The target is the Clp protease N-terminal domain-containing protein from Rhodococcus, possibly one domain of a longer chain: MQRPHPMGATVFERFTDQARRTVVLASETARAHHHDYLGTEHILLGLIREDDGAAARALESFDVSEAVIDSRLTTGYGEPARSGHIPFNRHARRILEQSLREPSLLGHERIGTEQILLALVDDRESTGARLLGEVLPVDFDQLRQHILREGTSKGYPQSWGWSRHTSPTSG
The starting binder is a 73-residue minibinder built from three helices: MTLEELIEELMKAFIKEAEKRGFVLDEKEKEKLREYLREALEDVAKGDEDEEDIEFTMDLSADTYIWQLILKR

Domains of this family typically help Clp chaperones recognize the proteins they process. The site on the target combines an N-terminal stretch (M1 to F12), a helix carrying D17, R20, R21, V23 and V24, a loop from A81 to F88, and a helix presenting R93, L96, E97 and L100. It therefore offers a greasy patch around V11, F12, F88 and L96, several arginines, and a polar loop centered on H85.

In the starting model, the binder's helix 3 lays F56 and L60 over the greasy patch, while helix 2 places Y36, E39, A40 and D43 around H85. Helix 1 brings F14 and E17 to T10, and E17 also pairs with R20. Structures and outcomes alike are computed, and no experiment stands behind them. Each variant is compared with the parent, the best design so far, and replaces it only if predicted to be better.

Consider first E52L, on helix 3 of the binder. In predicted binding, the advantage goes to the parent, by a plain margin. E52 has no steady contact with the target, and the model does not place L52 reliably. The substitution trades a charged side chain for a greasy one, but the contacts do not explain the loss. The parent stays as it was.

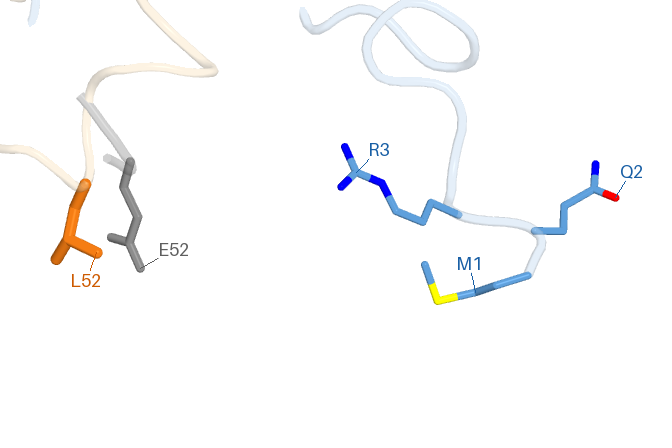
Close-up of E52L, with the old side chain in gray, the new one in orange and target residues M1, Q2 and R3 in blue. These views use one predicted model apiece and draw its polar contacts as dashes; the discussion ignores those that don't recur across predictions.

The next substitution, S61K, also lies on helix 3, where S61 hydrogen-bonds to the target's H85. The variant behaves as a compromised binder in the predictions. K61 reaches H85 and F88 and hydrogen-bonds to the backbone of I86, but F56 and L60 both lose their contact with F12. A likely reason is that a long, charged side chain suits the edge of a greasy patch poorly. S61 is kept.

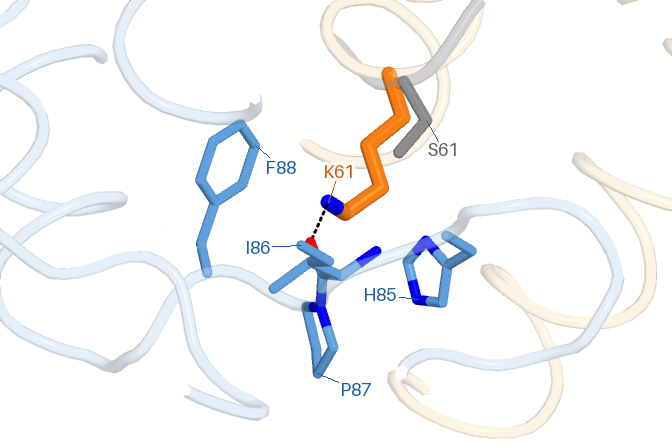
Close-up of S61K beside target residues H85, I86, P87 and F88.

Consider F14Y, which adds a hydroxyl to an aromatic ring on helix 1. It is predicted to improve binding, and plainly. The ring rests against T10 before and after, while elsewhere the binder's D59 gains a salt bridge with R3. Tyrosine's added polarity may suit a neighbor like threonine, though the contacts at position 14 barely change. F14Y is carried forward, so the parent now has Y14.

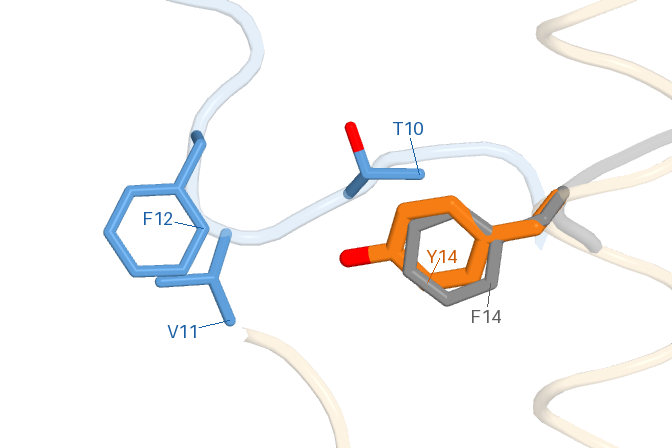
Close-up of F14Y beside target residues T10, V11 and F12.

At position 40 on helix 2, a small alanine touches H85, and the substitution is A40N. Against the parent, the predicted advantage goes strongly to the parent. N40 still touches H85 and even gains a hydrogen bond to it. Around it, however, E39 loses its hydrogen bond to the backbone of H85, and D43 loses both its salt bridge with R82 and its packing on H85. The bulkier side chain probably crowds its neighbors, so one new bond comes at the price of several contacts. A40 stays.

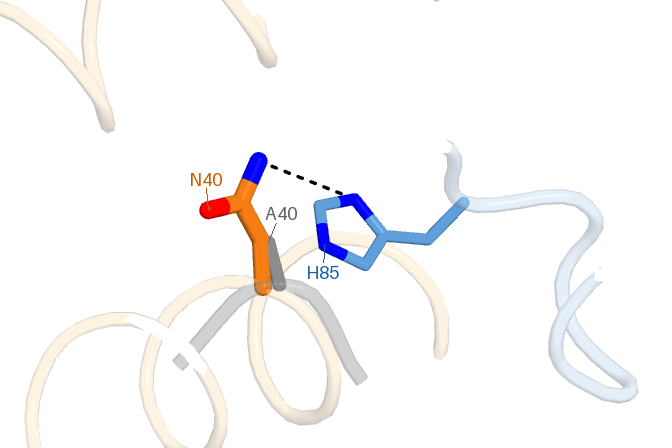
Close-up of A40N beside target residue H85.

D43P changes another helix 2 residue. D43 forms a salt bridge with R82, hydrogen-bonds to H85 and packs on H85 and P87. The variant behaves as a badly compromised binder by prediction. P43 makes no steady contact with the target, and the hydrogen bonds from E39 and S61 to H85 disappear as well. Proline has no charge to offer R82 and tends to disturb helices, which may account for the wider damage. The parent is unchanged.

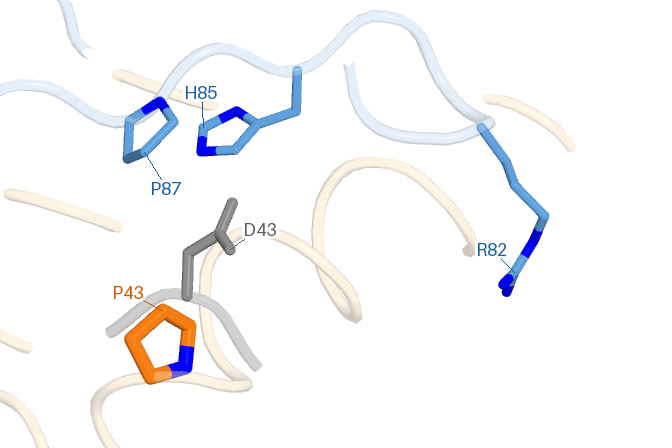
Close-up of D43P beside target residues R82, H85 and P87.

Consider Y36D with Q68Y, a pair that puts an acid on helix 2 and an aromatic ring on helix 3. Together they are expected to worsen binding greatly. In the parent, Y36 covers G84 and H85, and Q68 rests on V24; in the variant, neither new side chain has a dependable position. Losing an aromatic surface over the H85 loop is a plausible cause, but the two substitutions cannot be separated. Neither is kept.

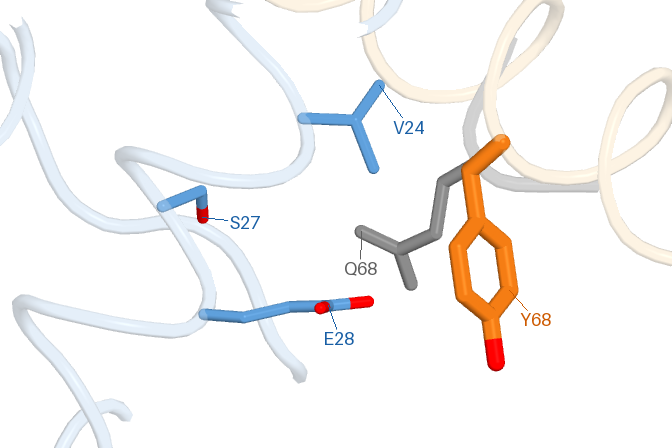
Close-up of Q68Y beside target residues V24, S27 and E28.

Y36E and W67D also come as a pair, replacing one aromatic on helix 2 and another on helix 3. Against the parent, the predicted advantage is again heavily the parent's. Y36 had covered G84 and H85, and W67 had packed on D17 and R20; neither acid is placed with confidence. An acid at 67 could in principle attract R20, but it would also sit near the acidic D17. How much each change contributes remains unknown, and both are dropped.

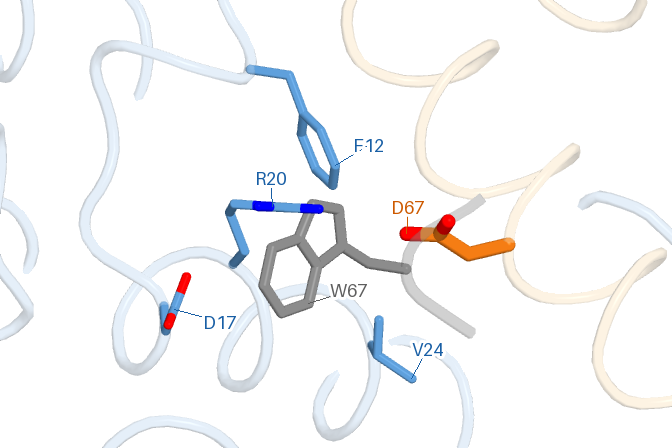
Close-up of W67D beside target residues F12, D17, R20 and V24.

Another helix 2 pair is Y36N with E39T. This variant behaves as a compromised binder in the predictions, by a plain margin. N36 and T39 both hydrogen-bond to S83, and T39 also packs on H85. In exchange, Y36's contact with G84 and H85 is gone, as are E39's hydrogen bond to the backbone of H85 and D43's packing on H85. The small polar side chains probably cover less of the loop than the ones they replace. The parent keeps Y36 and E39.

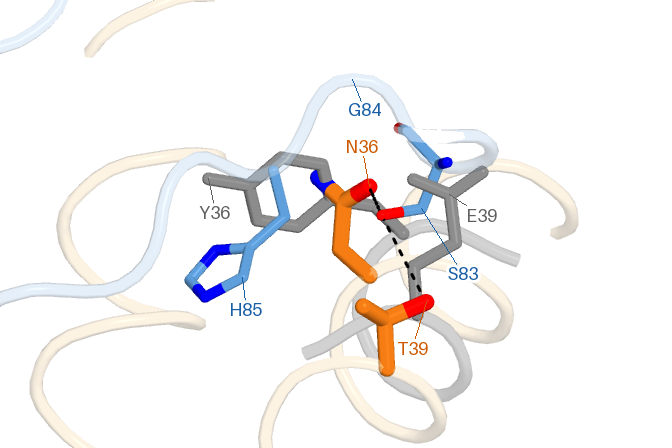
Close-up of Y36N and E39T beside target residues S83, G84 and H85.

Consider Y36H with D43R, which alters both ends of the helix 2 contact. The pair is predicted to worsen binding greatly. Y36 loses its place over G84 and H85, and D43 its bonds to R82 and H85, with neither replacement reliably positioned. At position 43, arginine would bring positive charge toward the target's own R82, a likely source of repulsion, although Y36H may share the blame. Both are set aside.

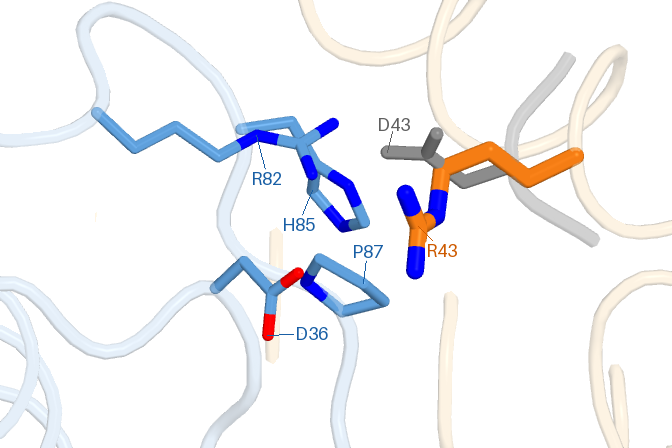
Close-up of D43R, with the variant laid onto the earlier design's pose, near target residues D36, R82, H85 and P87.

L6Y and V44L are made together, one on helix 1 and one on helix 2. Against the parent, the predicted advantage goes plainly to the variant. L6 had only grazed R3, whereas Y6 packs on Q2; V44 had no steady contact, and L44 just grazes R93. Y14 gains a hydrogen bond to the backbone of V11, and Y36 adds contact with S83. Yet E17 loses its salt bridge with R20, and D43 its bridge with R82. The larger aromatic surface at position 6 may help, but the pair shares the credit. Both are carried forward.

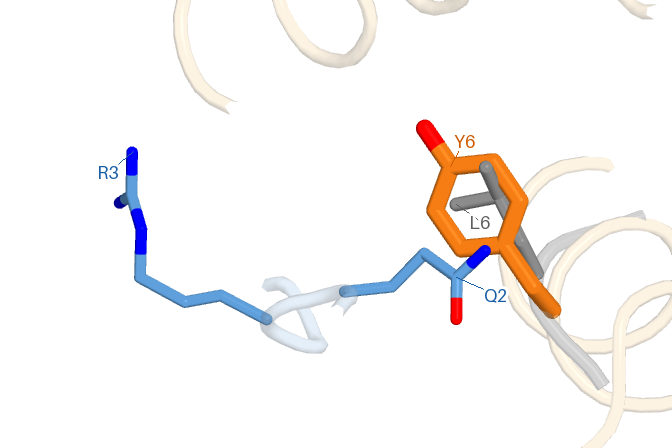
Close-up of L6Y beside target residues Q2 and R3.

Y6E tests the new tyrosine by exchanging it for an acid. The variant behaves as a severely compromised binder, according to the predictions. E6 packs on R3, an opposite charge, but the contact with Q2 is lost. So are both of Y14's contacts, with T10 and with the backbone of V11, and Y36's contact with S83. Apparently, charge attraction toward R3 does not make up for the lost aromatic surface. Y6 stays.

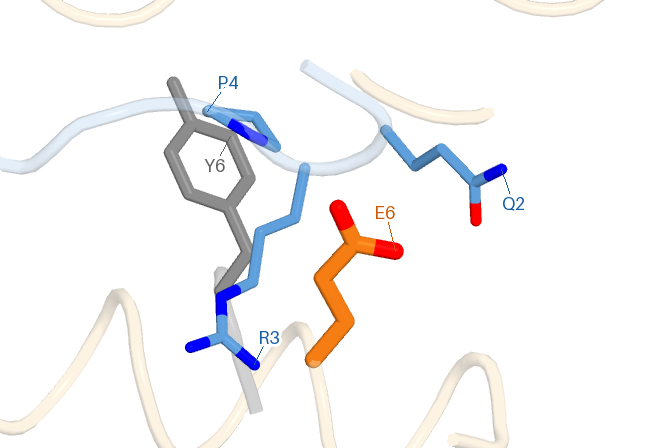
Close-up of Y6E beside target residues Q2, R3 and P4.

Consider E17D with D43S, which shortens one acid on helix 1 and removes another on helix 2. The pair is expected to worsen binding greatly. D17 of the binder packs on T10, which E17 only grazed, but lies close to the target's E13, a like charge. S43 merely brushes H85 and P87, without D43's hydrogen bond to H85. The shorter side chain at 43 may not reach far enough, though E17D could matter as much. The parent is retained.

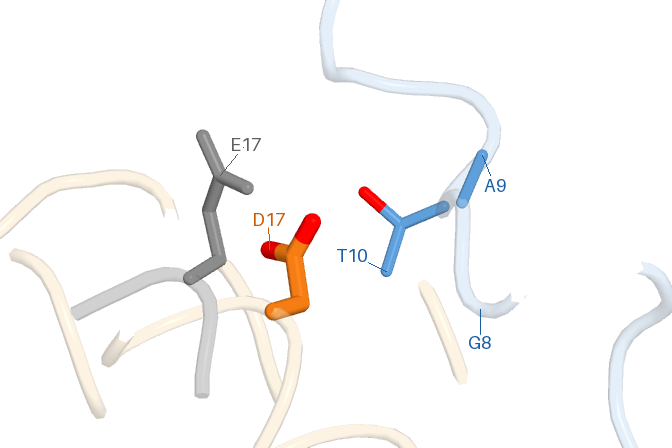
Close-up of E17D beside target residues G8, A9 and T10.

D53E lengthens an acid on helix 3 that sits near the target's E97. Against the parent, the predicted result is a tie. The closeness to E97 no longer appears, and E53 makes only a glancing contact with R90. Since the charge is the same and neither residue makes a strong contact, near-equivalence is unsurprising. With no gain, D53 remains.

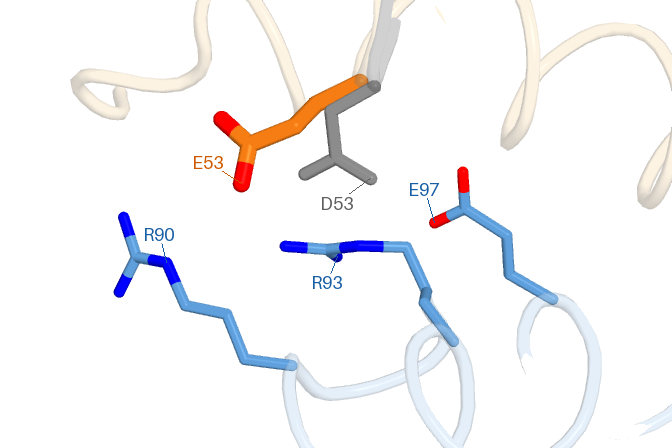
Close-up of D53E beside target residues R90, R93 and E97.

E55L removes a charge from helix 3, where E55 forms a salt bridge with R3. The variant behaves as a much poorer binder by prediction. L55 still touches R3, but only through packing. Y14 loses its hydrogen bond to the backbone of V11, Y36 its contact with G84, and A40 its contact with H85. The simplest inference is that R3 prefers an acid to a greasy partner. E55 is kept.

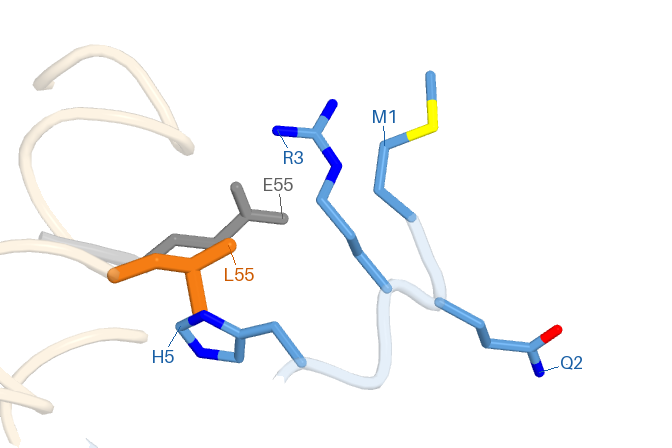
Close-up of E55L beside target residues M1, Q2, R3 and H5.

Consider D43Q, which returns to helix 2 and swaps an acid for a neutral, polar side chain. It is predicted to leave binding about the same. D43 hydrogen-bonds to H85, and so does Q43. In this parent the salt bridge with R82 is already absent, so the negative charge seems to matter less here than the ability to hydrogen-bond. D43 stays in the parent.

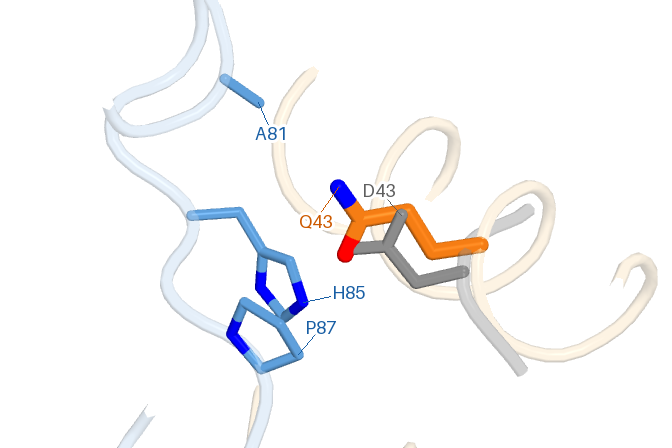
Close-up of D43Q beside target residues A81, H85 and P87.

D53F puts an aromatic ring where D53 sits close to E97. Against the parent, the predicted advantage is strongly the parent's. F53 gains packing on R93 and E97, but F56 and L60 both lose F12, and the binder's R21 loses its salt bridge with D17. A bulky ring probably disturbs the neighboring greasy contacts more than its own contacts repay. The parent does not change.

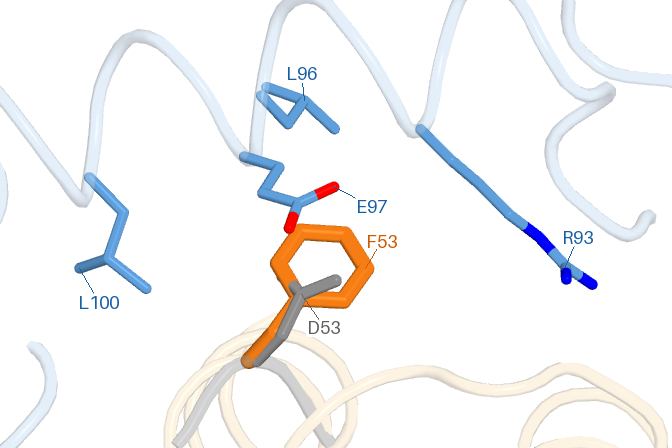
Close-up of D53F, with the old binder laid onto the new pose, near target residues R93, L96, E97 and L100.

E51D and T64D are paired on helix 3. The variant behaves as a compromised binder in the predictions, by a plain margin. E51 packs on M1, while the shorter D51 has no steady contact. D64 still touches V23, as T64 did, but a charge beside valine is a poor chemical match. Y14 also loses its hydrogen bond to the backbone of V11. The two effects cannot be told apart, and neither substitution is kept.

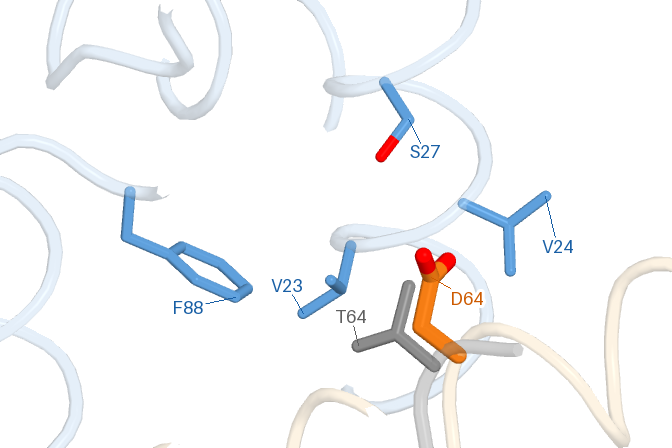
Close-up of T64D beside target residues V23, V24, S27 and F88.

Consider W67T, which replaces a large aromatic on helix 3 with a small polar residue. It is predicted to improve binding, plainly. W67 packs on D17, R20 and R21; T67 packs on R20 and V24. The binder's E17 regains a salt bridge with R20, while its R21 gives up the one with D17. Perhaps the smaller side chain leaves R20 freer to meet an acid. Y14's hydrogen bond to the backbone of V11 is lost here too, so that bond does not appear essential. W67T is carried forward.

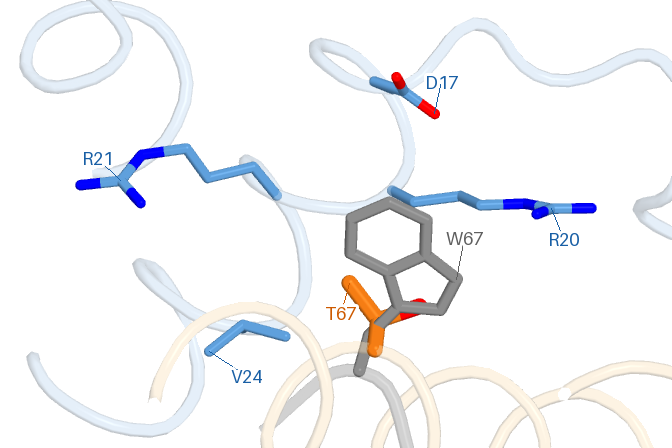
Close-up of W67T beside target residues D17, R20, R21 and V24.

The best design overall is this last variant, which carries L6Y, F14Y, V44L and W67T and is predicted to be far better than the start: MTLEEYIEELMKAYIKEAEKRGFVLDEKEKEKLREYLREALEDLAKGDEDEEDIEFTMDLSADTYITQLILKR

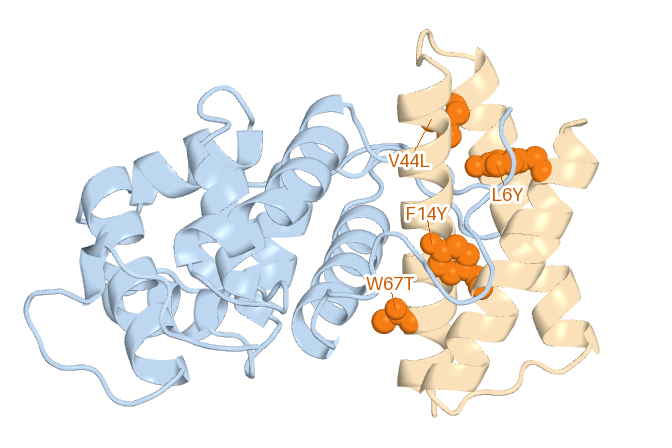
The whole final complex, with the target in pale blue, the binder in pale orange and the side chains that differ from the start as orange spheres.

What, then, does this target want from a binder? The predictions favor a greasy center on helix 3, where F56 and L60 cover V11, F12, F88 and L96. Substitutions nearby, such as S61K and D53F, are predicted to cost binding when those two residues lose F12. Position 53 itself accepts either acid.

Around the H85 loop, they favor a tyrosine at 36: D, E, N and H all accompany losses, though always alongside a second substitution. Position 40 favors a small alanine over asparagine. Position 43 favors a side chain that can hydrogen-bond to H85, with D and Q about equal; proline fares badly, and serine and arginine do so in company with other changes.

Toward the target's N-terminus, the predictions favor tyrosine at 6 over glutamate, tyrosine at 14 over phenylalanine, and an acid at 55 facing R3. Near R20, they favor threonine over tryptophan at 67, with E17 and D63 supplying negative charge. The broader advice is to match arginines with well-placed acids, keep charge and excess bulk away from the greasy center, and judge a new contact by what its neighbors lose.